Shaping a minibinder against a clostridial DUF2812 protein

How does a small protein grip a surface that is both oily and charged? Our target, a DUF2812 domain-containing protein from Clostridia, poses that problem with a helix where phenylalanines sit among acidic side chains, next to a loop offering backbone hydrogen bonds. The structures and binding outcomes here are all computed, with no experiment behind them.

Here is the target: MSETKTLHRNFWVWEFEKEERWLNEMAQEGWALQNAGFCTYTFEKTEPGQYIIRLAMLDSSPDFESFMEELEAQSVGHCFSWGYFRRSAQLGPFDMFSDVDSRISHLNKIGQMVRLLCLANLLIGVTNTFSGASLAWLNLLCATFLAYGLGRISSKRESLVEERQLHECIFSP

And here is the starting binder, 79 residues long: SAFGMLLKMYARILYKYYDLNPGGVGVKKYFEIYKMIKEKMKKFSDEEIEKKLAEPPPPIDLKSASYDELKQYFKDLLQ

A model of the two together, with the target as the first chain:
């Protein structure tokens, strides 16, 4: 009988690396992610370090989860557009994005989503302000917070672009 | 189905390569090859798929192949 526990914790979409790190820290302590939902994480008791946890923003295609099953990686939850996967550490390293270009591409995808949400909230907030709606300020606050998140994503993206350019400069003849 | 079985056979080559080359590229890059394989297989008739399933794929040295060589291998196999 496996022992389980449930924790509640919030991670913003731009904090996916912090979320992934925390889930792997839990796995190293013998608590591997069994199911992830909205701000809710159920863990099962395992051998410390038995599983490696990875997250990614999913494509609309169902093929990715089928491909992950062939790689012996188990889907352990979904939250909106995010998929959570675990794979036995005995099978070797498990990385979703190990090269700079794929990590930049993933950040661009997340940034596009955040940008669209920010613009939608801004437009709704401005429109409702002109109409006198009493809750229009909530949309403007949401837009401001999302713009902050977009700044966090852009900063990480620029750091990766700079790293790639340095690598090409040093290692290209 | 023959399509599904062939796709699974090719996918196993991808994850063998992934297991032999730890620290190389991430899973998403191999998924790109998987999608390319699937799209190219859709252009073949059922008879062509069954023929390819019945014959062993050409050998490839997974330990020495680069990601680009692996991608080209499947492009050549499914042209």
């Amino acid at each position: 009988m496996s022992e389980t526990k449930t924790l509640h914790r919030n991670f913003w979409v731009w904090e996916f690396e912090k979320e992934e790190r925390w889930l792997n820290e839990m796995a190293q302590e013998g608590w591997a992610l069994q199911n992830a939902g909205f701000c809710t994480y159920t863990f099962e008791k395992t051998e410390p370090g038995q599983y490696i946890i990875r997250l990614a923003m999913l494509d609309s295609s169902p093929d990715f989860e089928s491909f992950m099953e062939e790689l012996e990686a188990q889907s352990v939850g979904h939250c909106f557009s995010w998929g959570y996967f675990r794979r036995s550490a005995q099978l070797g390293p498990f990385d979703m994005f190990s090269d700079v270009d794929s990590r930049i591409s993933h950040l661009n995808k997340i940034g596009q989503m955040v940008r669209l949400l920010c613009l939608a909230n801004l437009l709704i907030g401005v429109t409702n302000t002109f109409s006198g709606a009493s809750l229009a300020w909530l949309n403007l606050l949401c837009a401001t917070f999302l713009a902050y998140g977009l700044g966090r994503i852009s900063s990480k993206r620029e750091s990766l672009v700079e790293e790639r350019q340095l690598h090409e400069c040093i290692f290209s003849p | 189905s023959a399509f599904g079985m062939l796709l699974k056979m090719y996918a196993r080559i991808l994850y063998k390569y992934y297991d032999l080359n730890p620290g190389g590229v991430g899973v998403k890059k191999y998924f790109e090859i998987y999608k390319m394989i699937k799209e190219k297989m859709k252009k073949f008739s059922d008879e062509e798929i069954e023929k390819k399933l019945a014959e062993p794929p050409p050998p490839i040295d997974l330990k020495s192949a680069s990601y680009d060589e692996l991608k080209q291998y499947f492009k050549d196999l499914l042209q």

Every edit is made in the binder, and each mutant is compared with its parent, the best design so far.

We begin in helix 2 with Val27 to Tyr. The valine nestles among the target's Phe64, Phe67, Met68, Leu71, Phe94 and Met96, and its backbone hydrogen-bonds to those of Asp95 and Met96. In the prediction, the edit appears to impair binding. No reliable pose emerges, but a rigid phenol ring is probably too bulky for this pocket.

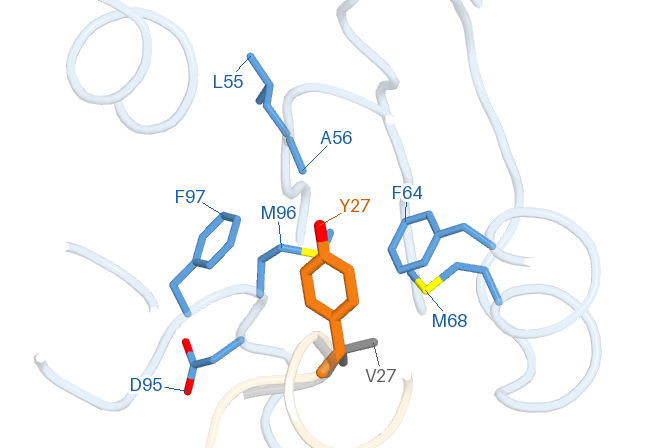
Val27 to Tyr laid onto the parent's pose, with the old side chain gray, the new one orange, and target residues including Phe64, Met68 and Met96 blue. In every panel, a dashed line is a polar contact in that particular model; the description keeps to bonds found in a majority of the models.

Now take Gly26 to Gln, Tyr30 to Asn and Phe31 to Trp. The glycine's backbone bonds to target Ser98, both rings touch target Phe67, and Phe31 also meets Asp63 and Phe64 there. The direction of predicted binding is sharply downward. The complex cannot be modelled with confidence, so crowding and lost packing are only guesses, and no single edit takes the blame.

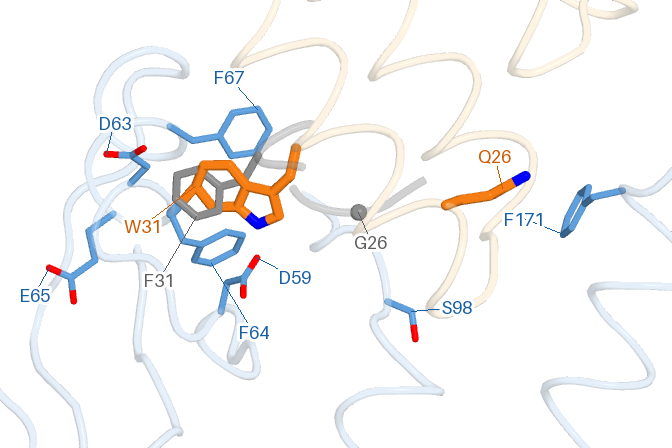
Phe31 to Trp and Gly26 to Gln, with target Asp63, Phe64, Phe67 and Ser98.

In helix 1, Tyr15 to Lys replaces a ring lying against the target's Glu70 and Leu71. This mutant is predicted to be much the stronger binder, and it becomes the parent. The lysine still touches Leu71 and forms a salt bridge with target Glu72, while binder Ala11 picks up Glu70. The new charge pair plausibly outweighs repulsion from the target's nearby Arg87.

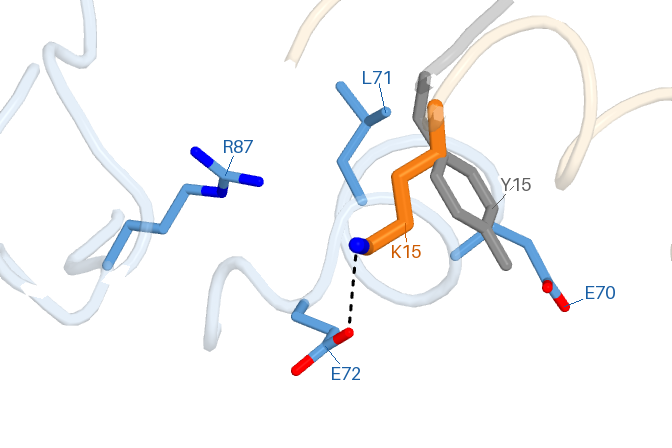
Tyr15 to Lys, with target Glu70, Leu71, Glu72 and Arg87.

Tyr30 to Met changes a helix 2 residue resting on target Phe67. The edit appears to improve modelled binding, and we carry it forward. Methionine touches the same ring, and its flexible chain may fit there more comfortably. That is an inference, since the contacts show no obvious gain, and the binder even loses contacts with target Pro93.

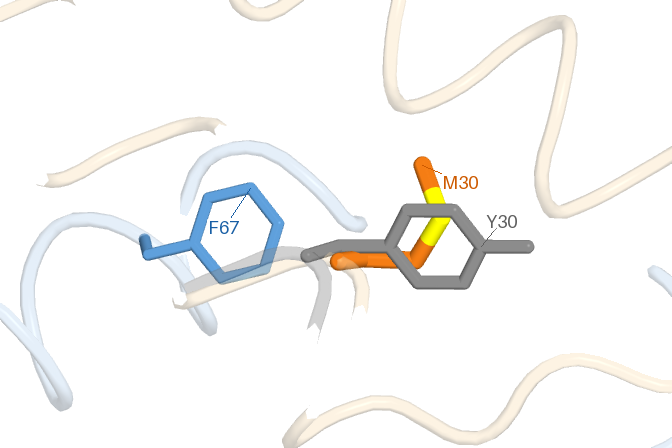
Tyr30 to Met beside target Phe67.

Next come Lys29 to Asp, Lys38 to Met and Ala54 to Ser. Lys29 grazes the target's Ser98 and Asp99, Lys38 forms a salt bridge with its Asp63, and Ala54, in helix 3, has no lasting contact. Predicted binding moves downward. Asp29 gains a hydrogen bond to Ser98, and Met38 still touches Asp63 but cannot pair with its charge. Removing positive charge near target acids is a likely cost, though the edits are not separated.

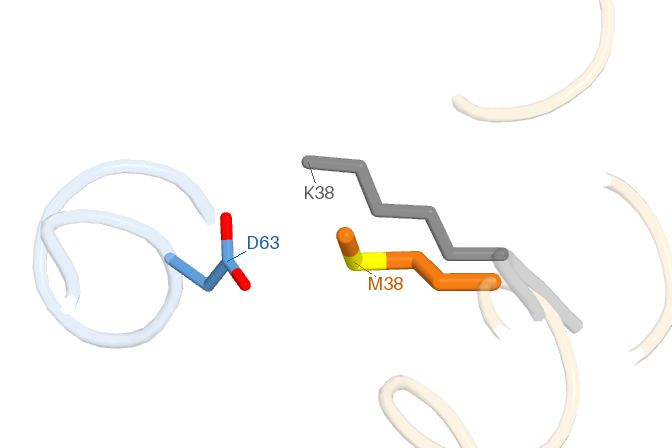
Lys38 to Met beside target Asp63.

What about Met30 to Phe, at the residue leaning on target Phe67? Compared with the parent, this is expected to be the weaker binder. The new ring reaches Phe67, but binder Leu14 loses its own contact with it. Both tyrosine and phenylalanine trail methionine, which suggests that a flexible chain shares this surface better than a ring does.

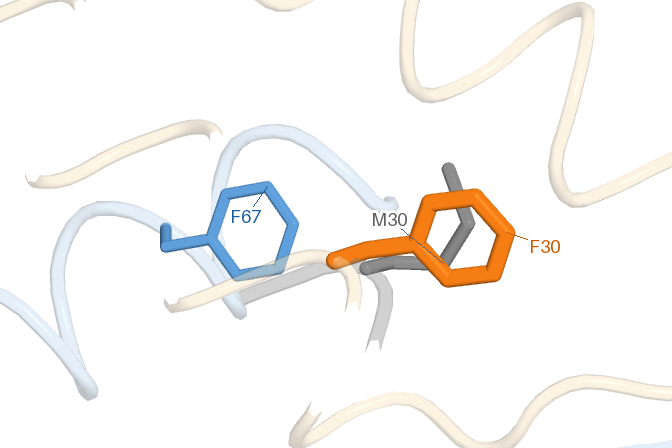
Met30 to Phe beside target Phe67.

Gly26 to Thr alters the loop just before helix 2, where the glycine's backbone bonds to target Ser98. The edit appears to weaken computed binding. Threonine touches the target's Asp95 and Phe97, but the Ser98 bond goes, as does the backbone bond from binder Val27 to target Met96. A side chain here probably pushes the two backbones out of alignment.

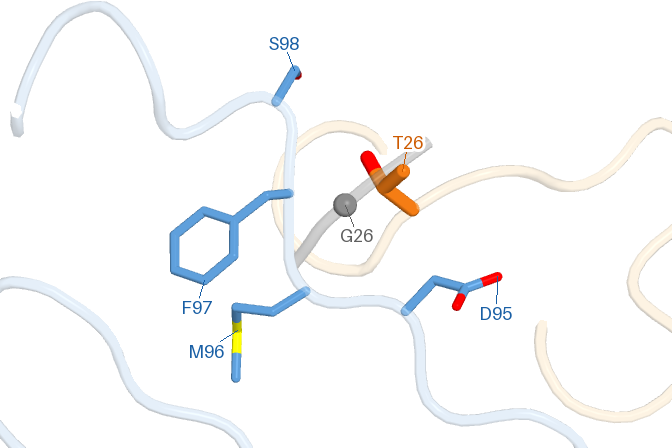
Gly26 to Thr, with target Asp95, Met96, Phe97 and Ser98.

Consider Gly24 to Ser, Val25 to His and Met30 to Asp. The two loop residues only brush target Ser98, while the methionine covers target Phe67. The predicted direction for binding is downward. His25 gains a backbone bond to Ser98, but binder Val27 and Lys28 lose theirs to target Met96. Asp30 also sets a carboxylate against the face or edge of Phe67, where shedding water would be costly. Either effect could contribute.

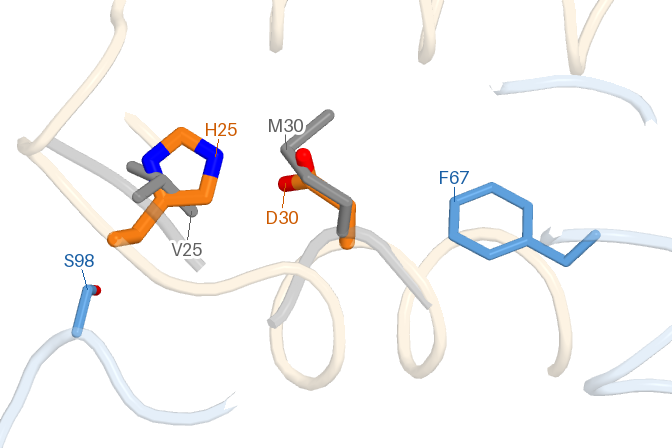
Met30 to Asp and Val25 to His, with target Phe67 and Ser98.

Another mutant combines Leu14 to Met, Asn21 to Phe and Tyr34 to Ile. Leu14 and Tyr34 reach target Phe67 from different helices, and Asn21 skims target Pro93. This is predicted to be a far weaker binder than the parent. Disturbed packing around Phe67 is one possibility, but without a trustworthy pose the cause stays open.

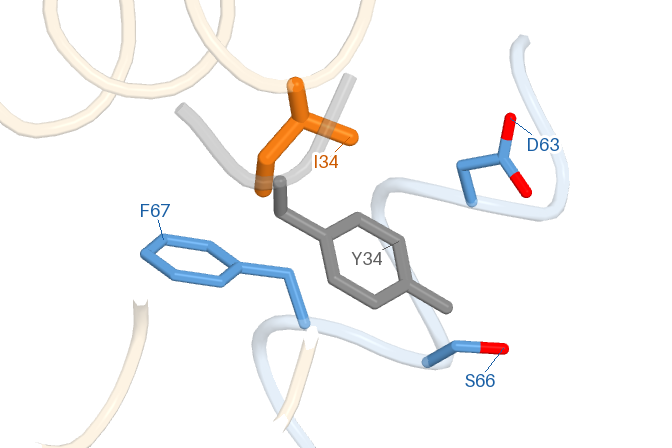
Tyr34 to Ile, with target Asp63, Ser66 and Phe67.

We turn to Asp19 to Glu, Gly24 to Lys and Lys28 to Met. Asp19 pairs with target Arg87, and Gly24 hardly meets target Ser98. Lys28 lies on the target's Phe64, Met96 and Phe97, close to the like charge of its Lys109. Together the edits appear to improve predicted binding, and all three enter the parent. Glu19 keeps the salt bridge, although it sits near target Glu72, and Lys24 stays peripheral. Met28 retains the lysine's packing and adds target Leu58. An uncharged chain in that greasy patch is an attractive explanation, but no mutant isolates it.

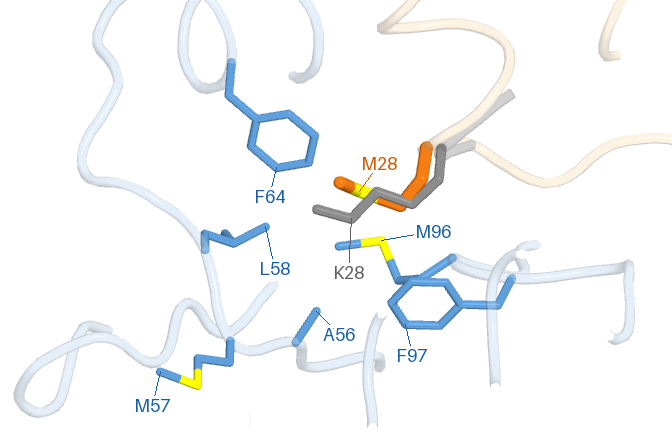
Lys28 to Met, with target Leu58, Phe64, Met96 and Phe97.

Val27 to Met takes us back to the pocket, where valine now touches the target's Phe64, Met68, Leu71, Phe94 and Met96. Predicted binding shows no clear move in either direction, so valine stays. Methionine keeps the backbone bonds and trades Phe64 for target Phe67 and Arg87. The pocket seems to accommodate a longer chain if it can bend, without rewarding the extra length.

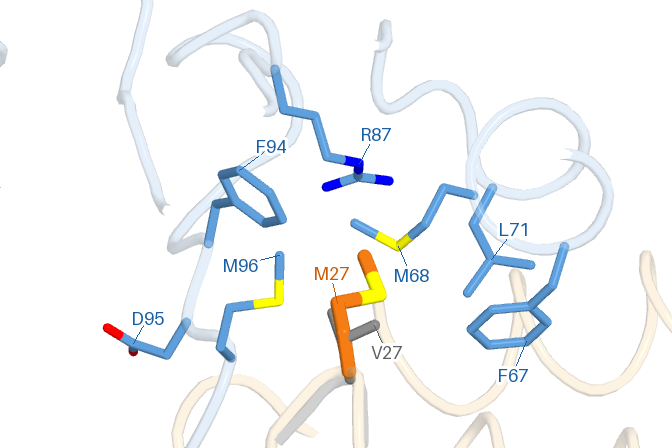
Val27 to Met, with target Phe67, Met68, Leu71, Arg87, Phe94 and Met96.

Now we have Lys15 to Tyr, Tyr34 to Lys and Lys38 to His. The original lysines pair with target Glu72 and Asp63 respectively, and Tyr34 lies across target Asp63 and Phe67. The mutant is modelled as much the weaker binder. Tyr15 finds packing along the target helix and Lys34 still touches Phe67, but His38 makes no steady contact and both salt bridges vanish. Their loss probably matters, in keeping with the earlier comparison at position 15.

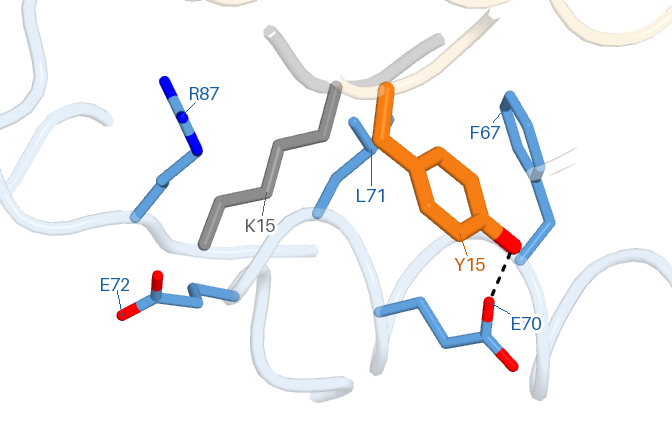
Lys15 to Tyr, with target Phe67, Glu70, Leu71, Glu72 and Arg87.

Tyr34 to Trp enlarges the ring that spans target Asp63 and Phe67. The edit appears to leave predicted binding about the same, and the parent keeps its tyrosine. Tryptophan touches the same pair, while binder Leu14 and Lys38 lose some packing. Either ring seems able to cover this spot.

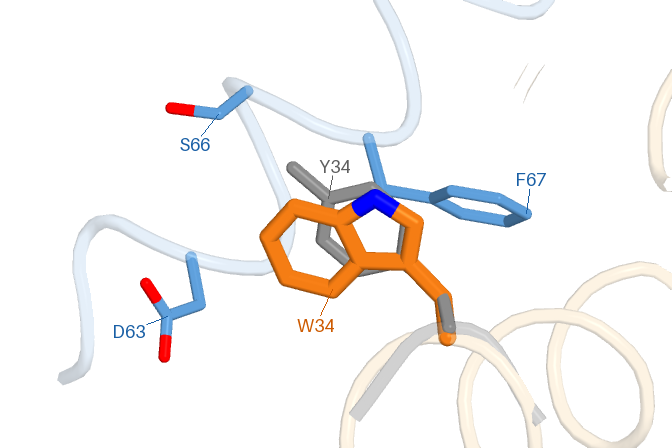
Tyr34 to Trp, with target Asp63, Ser66 and Phe67.

Around the rim, take Lys8 to Tyr, Gly23 to Ser and Lys29 to Arg. Lys8 rests on target Glu70, while the other two make glancing contact with target Ser98 and Asp99 respectively. Computed binding heads downward. Yet Tyr8 still meets Glu70, Arg29 forms a salt bridge with Asp99, and binder Pro22 gains a backbone bond to Ser98. The contacts do not explain this result.

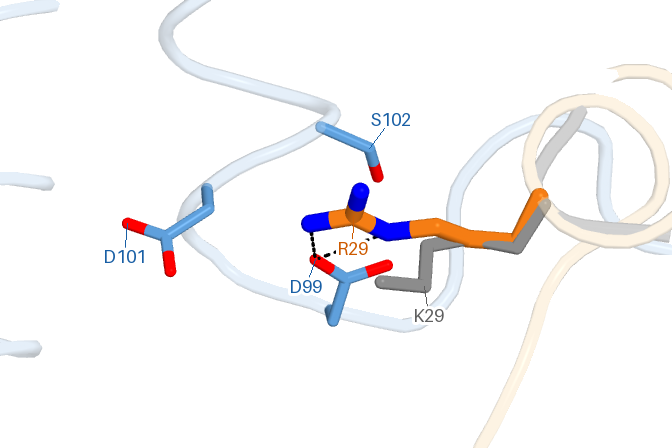
Lys29 to Arg, with target Asp99, Asp101 and Ser102.

Lys15 to Asn changes the residue that lies on target Leu71 and pairs with target Glu72. Against the parent, this is predicted to be the weaker binder. Asparagine keeps Leu71 and bonds to the backbone of target Glu70, but the Glu72 bridge is gone, along with the one from binder Glu19 to target Arg87. A short, neutral amide apparently cannot replace lysine's reach and charge.

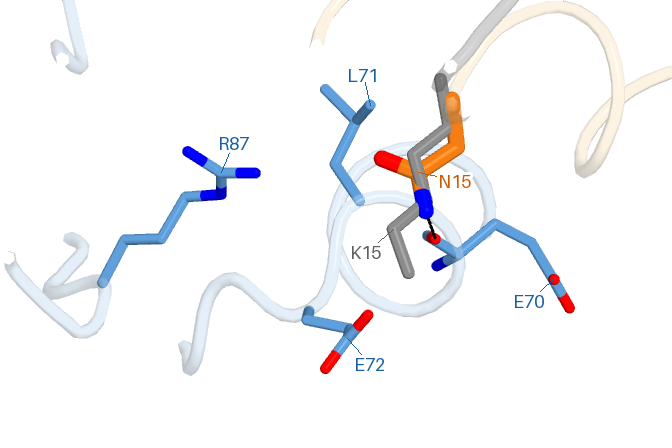
Lys15 to Asn, with target Glu70, Leu71, Glu72 and Arg87.

Phe31 to Leu swaps out a helix 2 ring that contacts the target's Asp63, Phe64 and Phe67. The edit appears to impair modelled binding. Leucine holds both phenylalanines but lets go of Asp63, and binder Val27 loses touch with target Phe64 and Met68. The broader ring may help seat that valine as well as fill its own space.

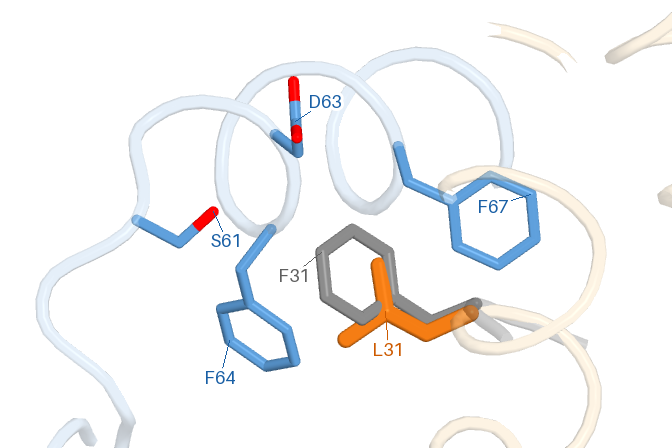
Phe31 to Leu, with target Ser61, Asp63, Phe64 and Phe67.

The best design overall therefore carries Tyr15 to Lys, Asp19 to Glu, Gly24 to Lys, Lys28 to Met and Tyr30 to Met. It is predicted to bind far better than the start, and its interface is modelled with confidence.

Here is its sequence: SAFGMLLKMYARILKKYYELNPGKVGVMKMFEIYKMIKEKMKKFSDEEIEKKLAEPPPPIDLKSASYDELKQYFKDLLQ

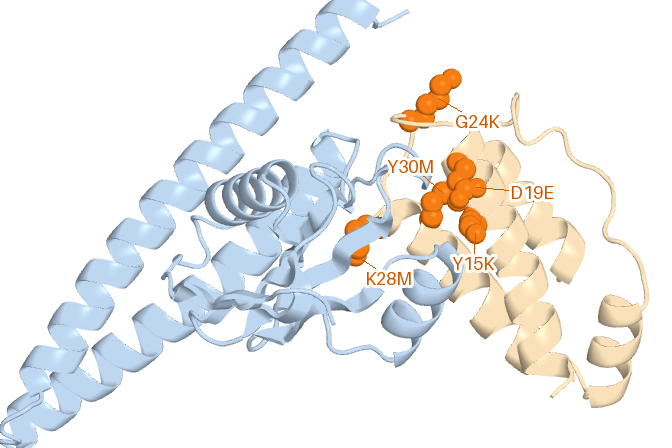
The whole final complex, with the target pale blue, the binder pale orange, and side chains that differ from the start as orange spheres.

So what does this target want? The predictions favor a hydrophobic face on binder helix 2. That means valine or methionine at 27, in the pocket between the target's helix and loop, methionine at 30 against its Phe67, phenylalanine at 31, and tyrosine or tryptophan at 34. Methionine at 28 looks suitable too, though it was only tested in company. Glycine at 26 seems to let the backbone of binder residues 26 to 28 bond with the target's Asp95, Met96 and Ser98.

Around that core, the predictions favor matched charges, most clearly lysine at 15 for target Glu72, and less certainly an acid at 19 for target Arg87 and lysine at 38 for target Asp63. They argue against tyrosine at 27, rings at 30, leucine at 31, threonine at 26, and giving up the positive charge at 15. An extra polar contact at the rim is not, by itself, a reason to expect tighter binding.